A tryptophan sits amid the site considered here, on a target helix it shares with two alanines and two acidic residues, beside a proline-rich loop. The target is a TaqI-like C-terminal specificity domain-containing protein from Halolamina pelagica, and its partner is a 63-residue helical minibinder. Every structure and effect on binding below is a model's educated guess, not a measurement.

Target sequence: MFVVDEDEVAPQLEDWTYPTTSGKQLRINDGPDSGQVFISAYNEDGNLPPEDELGAFGDWAELNRDRLEDRSCVKKHGKRWYAWHENPPMEDILQPKLVCKDITESPHFWRDDTGEVVPRHSVYYLIPEESVEMKELQEYLNGPDATAWLEANCQRAANGFLRMQSTVLKQLPVPQEFGESHQAKLTEL

Starting binder: MSEEEYDLNMYLGLRSALRRGERDGSLSDEQRERTREIMREYEKRRPEISKSADLYDEDRRRR

Residues numbered up to 63 below are the binder's, and those from 140 onward are the target's, including that tryptophan, W149. The binder's first helix runs along Y140, the P173 to P175 loop and the helical face from D145 to A152, while its second helix meets D145 and E151. Each mutant is built on the current lead, initially the starting binder, and compared with it.

Problem. I38H puts histidine in place of a second-helix isoleucine that rests against D145. Is this mutant predicted to bind more strongly or more weakly than the current lead?

Solution. Neither: it is about on par, so the lead stays. The histidine hydrogen-bonds to D145 and touches P144 and A148, but the binder also shifts, which may offset those gains.

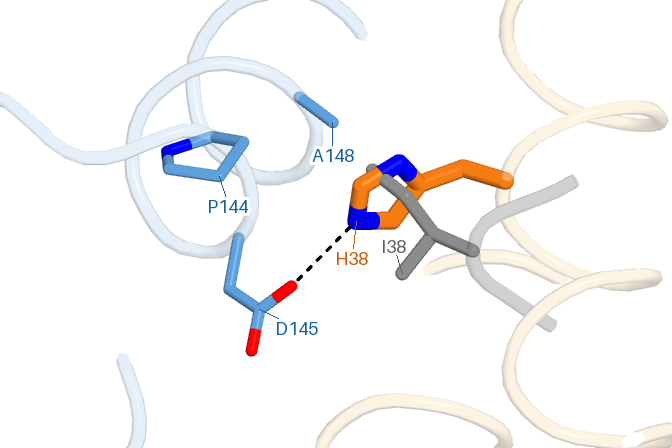
I38H near P144, D145 and A148, with the old side chain gray, the new one orange and target residues blue. Here and below, any dashes link polar atoms that lie close in one sampled model; the text counts only contacts that most of the models share.

Problem. A17R swaps a small first-helix alanine, in contact with A152, for arginine. Does it improve predicted binding, or is it a liability?

Solution. It is a liability. The model cannot place the binder reliably, perhaps because a long, charged side chain fits poorly so close to the target helix.

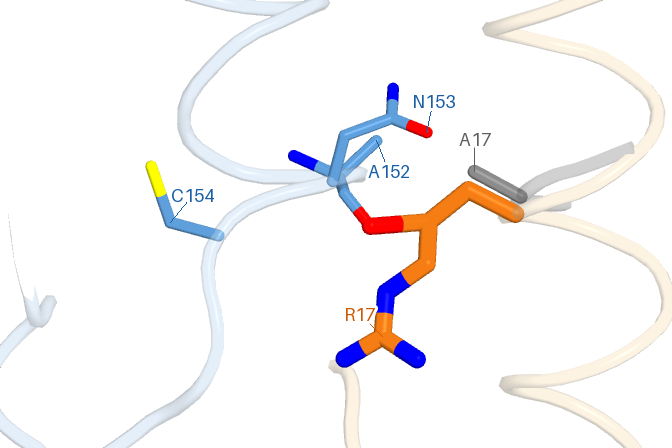
A17R beside target residues A152, N153 and C154.

Problem. Assume E3P is introduced at the start of the first helix, where the glutamate only grazes Q176. Is binding predicted to drop?

Solution. No, it is predicted to rise, and this mutant becomes the current lead. Proline makes equally little contact with Q176, but M1 now settles against P173. Proline is often comfortable in a helix's first turn, and its rigidity may help position the binder's N-terminus.

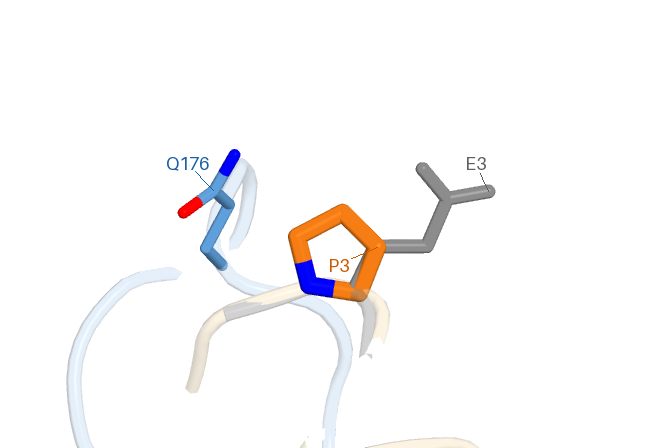
E3P near the target's Q176.

Problem. M1 leans on P173, and its backbone hydrogen-bonds to those of V174 and Q176. In predicted binding, is M1F an improvement or a regression?

Solution. A regression. Phenylalanine keeps these contacts, while farther along the binder a hydrogen bond from the G13 backbone to N153 disappears. The local contacts do not explain the decline.

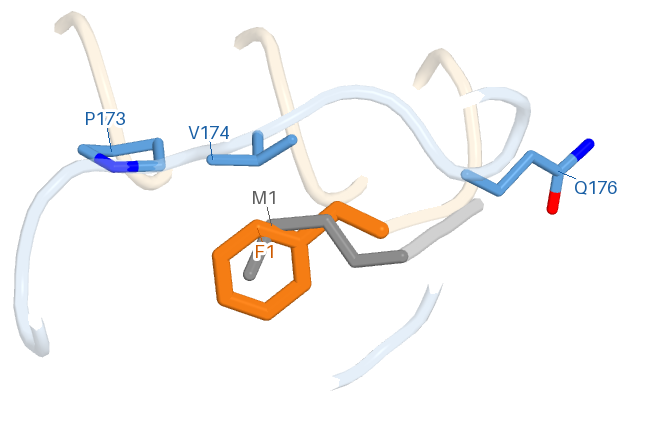
M1F with target residues P173, V174 and Q176.

Problem. Y6 hydrogen-bonds to Y140 and nestles among Y140, P173, V174 and P175, while the backbone of loop residue S26 bonds to R156. Is Y6I+S26K expected to be a stronger or weaker binder?

Solution. Far weaker, with no dependable bound arrangement. Isoleucine has neither tyrosine's broad ring nor its hydroxyl, a plausible cause, but placing lysine near the positive R156 could also hurt.

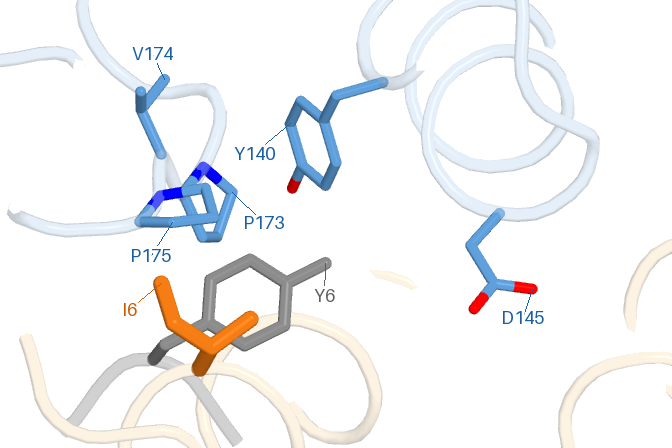
Y6I among target residues Y140, D145 and P173 to P175.

Problem. E37A removes a second-helix glutamate that has no lasting contact with the target. Does it help modelled binding, or harm it?

Solution. Neither; it is neutral and is not kept. Alanine makes no stable contact either, so the target probably senses little difference.

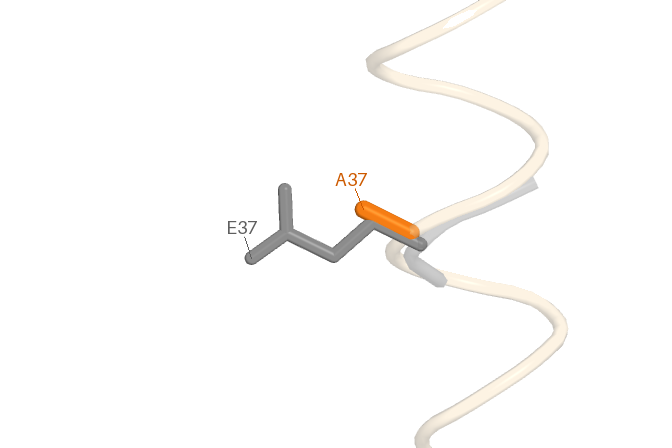
E37A, with no target residue near enough to draw.

Problem. Suppose L14S replaces the first-helix leucine that lies against A148 and W149. Is binding predicted to fall?

Solution. Yes, steeply, and the model no longer finds a convincing complex. A small, polar serine probably cannot cover the nonpolar patch formed by the alanine and tryptophan.

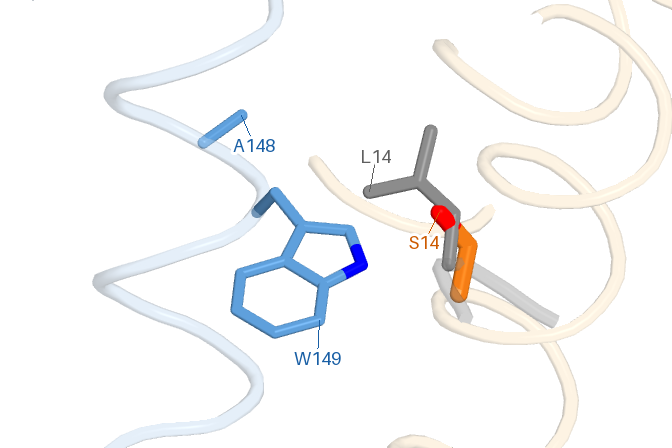
L14S facing the target's A148 and W149.

Problem. N9 touches P173, M10 reaches across D145, W149 and P173, and A53 in the third helix has no regular target partner. Is N9S+M10L+A53V a predicted improvement or a regression?

Solution. A large regression, leaving the binder's placement uncertain. Branched leucine may fit badly where flexible methionine lay, and serine may fall short of P173, but the three effects cannot be separated.

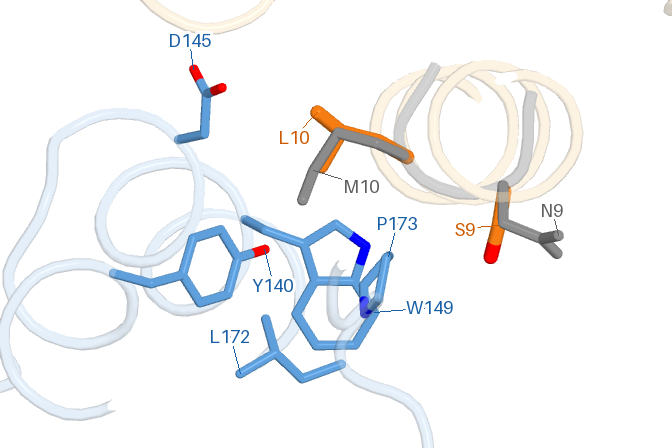
N9S and M10L near target residues Y140, D145, W149 and P173.

Problem. G13I adds a branched side chain to the first helix, where glycine's backbone hydrogen-bonds to N153. Is the modelled binding stronger or weaker?

Solution. Much weaker. Isoleucine reaches W149, but L14 loses that tryptophan and N9 loses P173. R20 trades its hydrogen bond to N153 for one to the A152 backbone, and Q31 meets E151. The added bulk seems to wedge into a close approach between helices, disturbing its neighbours.

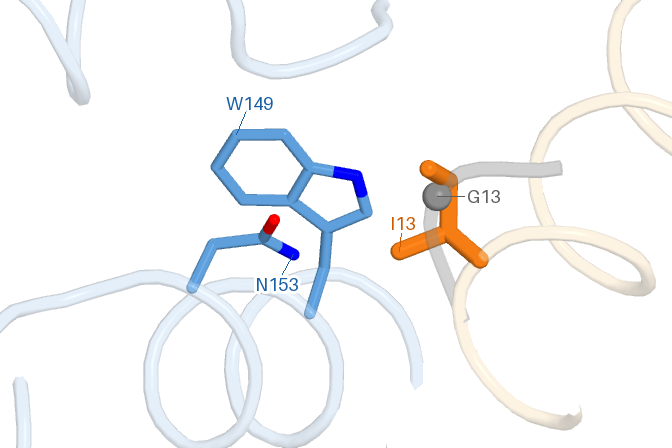
G13I beside the target's W149 and N153.

Problem. M1V+G13Y changes both the methionine lying along P173, V174 and Q176 and the glycine bonded to N153. Is the pair an asset or a liability for predicted binding?

Solution. A severe liability, yielding no trustworthy complex. Tyrosine probably crowds position 13, as isoleucine appears to, although the valine may contribute.

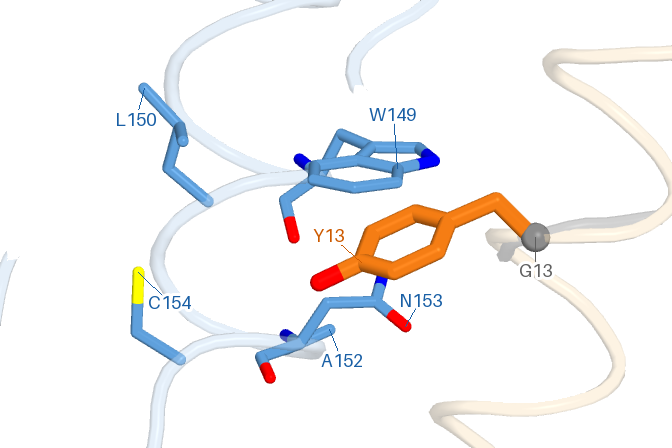
G13Y laid onto the earlier design's pose, near target residues W149, A152 and N153.

Problem. Assume M1Y+Y6F is introduced. Both original residues contact the target's proline-rich loop, and Y6 also hydrogen-bonds to Y140. Is binding expected to drop?

Solution. Yes, by a wide margin. Y1 retains methionine's contacts and F6 retains the ring packing, but the bond to Y140 is gone, as is the one from R20 to N153. The missing hydroxyl may matter, though M1F suggests that an aromatic first residue carries its own cost.

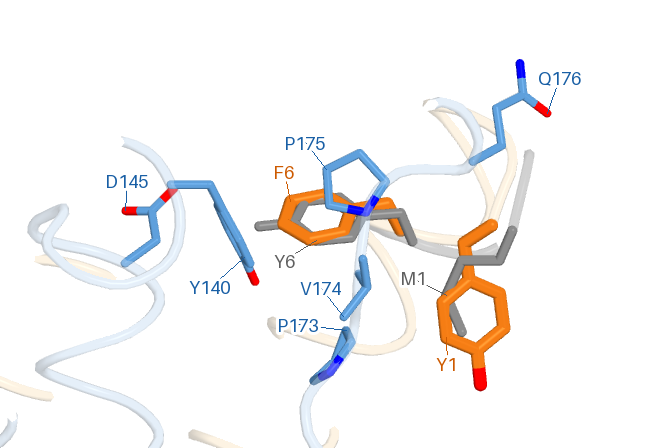
M1Y and Y6F with target residues Y140, D145 and P173 to Q176.

Problem. A17F puts an aromatic ring where alanine's methyl group meets A152. In computed binding, is this a step forward or back?

Solution. A step back. Phenylalanine still touches A152, but G13 and R20 both lose their hydrogen bonds to N153, and L14 parts from W149. Together with A17R, this suggests that bulk is unwelcome here, charged or not.

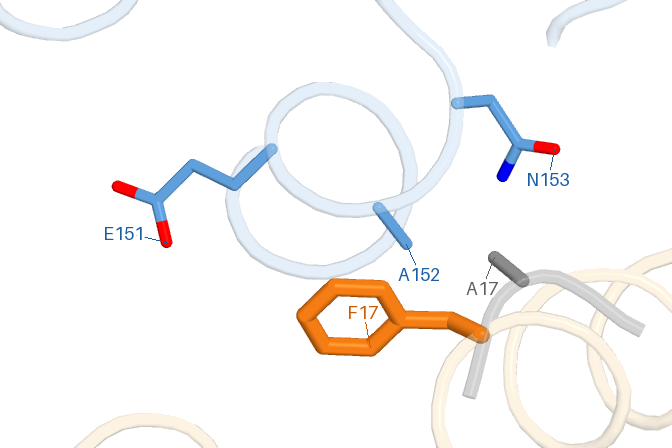
A17F next to target residues E151, A152 and N153.

Problem. M1P replaces the methionine that rests on P173 and pairs its backbone with V174 and Q176. Is this mutant predicted to be stronger or weaker?

Solution. Neither; it roughly matches the current lead, which stays. Proline only brushes V174 and Q176, and the G13 bond to N153 is lost. The terminal contacts therefore look dispensable, and losing the G13 bond is unlikely to explain M1F by itself.

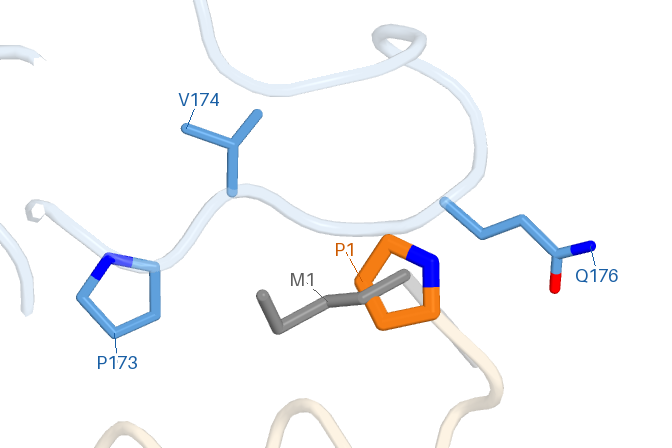
M1P near target residues P173, V174 and Q176.

Problem. Y6L+M10L+R34L puts leucine at three positions: the tyrosine against Y140 and the loop, the methionine over D145, W149 and P173, and the arginine salt-bridged to E151. Does it improve predicted binding or undermine it?

Solution. It undermines it badly, and no reliable binding geometry emerges. Leucine can supply neither the hydrogen bond nor the salt bridge, so hydrophobicity alone seems insufficient, though each mutation's share is unknown.

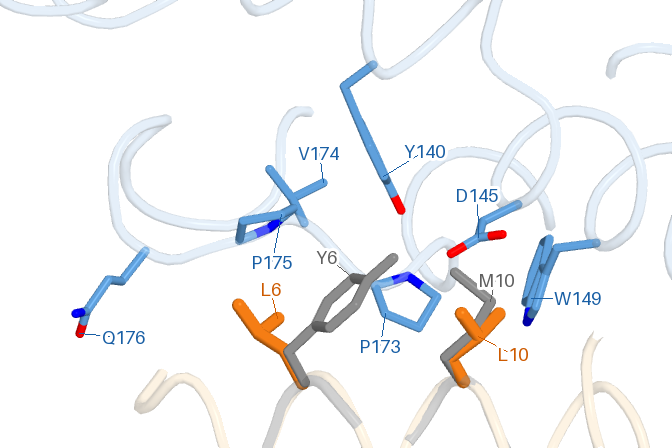
Y6L and M10L laid onto the earlier design's pose, near target residues Y140, D145, W149 and P173.

Problem. Suppose Q31T+I38H is made in the second helix, where Q31 skims E151 and R156, and I38 now touches P144 and D145. Is binding predicted to decline?

Solution. No, it is predicted to rise, and both mutations join E3P in the current lead. T31 remains at the fringe, while H38 adds contact with A148 and a hydrogen bond to D145. Y6 also bonds to D145, although packing is lost between L27 and A152 and between Y42 and D145. Hydrogen-bond donors plausibly suit the aspartate, but I38H alone is neutral in the starting binder, so the gain may depend on Q31T or the E3P background.

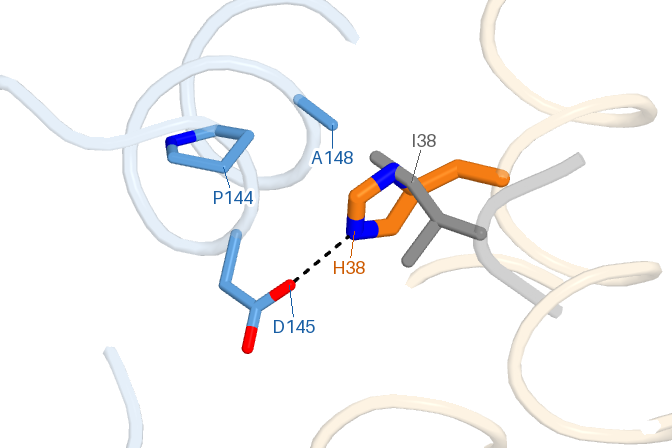
I38H against target residues P144, D145 and A148.

Problem. L14F enlarges the leucine that contacts W149 in the current lead. For modelled binding, is it an improvement or a regression?

Solution. Neither; it performs on par, and leucine stays. Phenylalanine covers A148 and W149, and L27 regains A152, but H38 loses its hydrogen bond to D145. Set beside L14S, this suggests that a sizeable nonpolar group matters more than its exact shape.

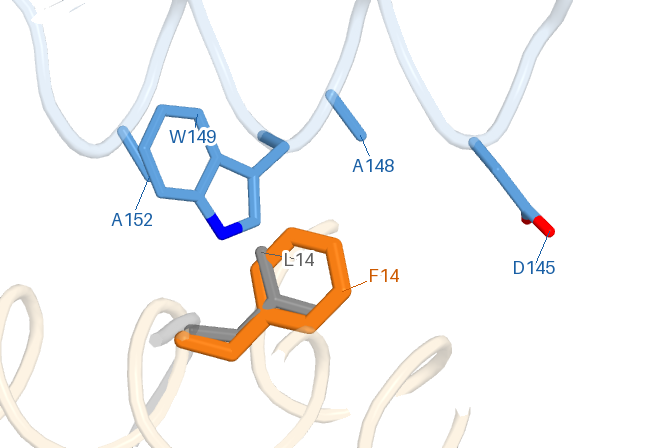
L14F with target residues D145, A148, W149 and A152.

Problem. N9 lies against P173 and A17 against A152, while R45 in the second helix has no persistent target contact. Is N9M+A17G+R45K predicted to bind more strongly or more weakly?

Solution. More strongly, and all three mutations are kept. M9 rests on P173, G17 only lightly meets A152 and N153, and H38 stops packing against D145 while retaining its hydrogen bond. Methionine may suit the nonpolar proline ring better than asparagine does, and glycine may ease a tight spot, but no mutation here is tested alone.

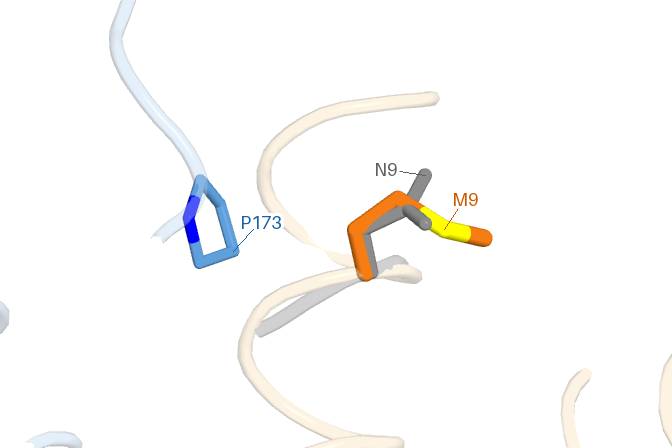
N9M beside the target's P173.

The best design overall is thus E3P+N9M+A17G+Q31T+I38H+R45K, with a confidently modelled interface and far better predicted binding than the starting binder.

Final sequence: MSPEEYDLMMYLGLRSGLRRGERDGSLSDETRERTREHMREYEKKRPEISKSADLYDEDRRRR

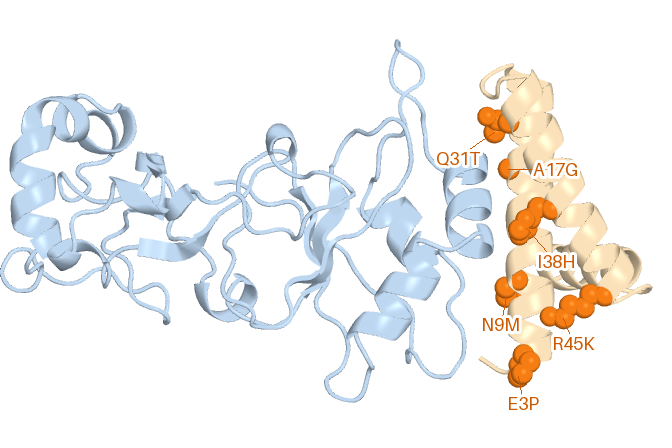
The final complex, with the target pale blue, the binder pale orange and side chains that differ from the start as orange spheres.

For this target, the predictions favor a first helix that combines nonpolar coverage with a close fit. Tyrosine at position 6 lies against the proline-rich loop and hydrogen-bonds to Y140 and D145. Methionines at 9 and 10 cover P173, with M10 also reaching W149, and position 14 calls for leucine or phenylalanine near A148 and W149. Positions facing A152 and N153 do best small: glycine at 13, and glycine or alanine at 17.

Around this core, the favored design offers polar partners. R34 forms a salt bridge with E151, which T31 also touches, H38 and Y42 hydrogen-bond to D145, and R20 bonds to the A152 backbone. Proline at 3 helps despite scant contact. The predictions argue against bulk at 13 or 17, serine at 14 and an aromatic residue at 1. They also discourage replacing Y6 or M10, although that evidence comes only from combined mutations.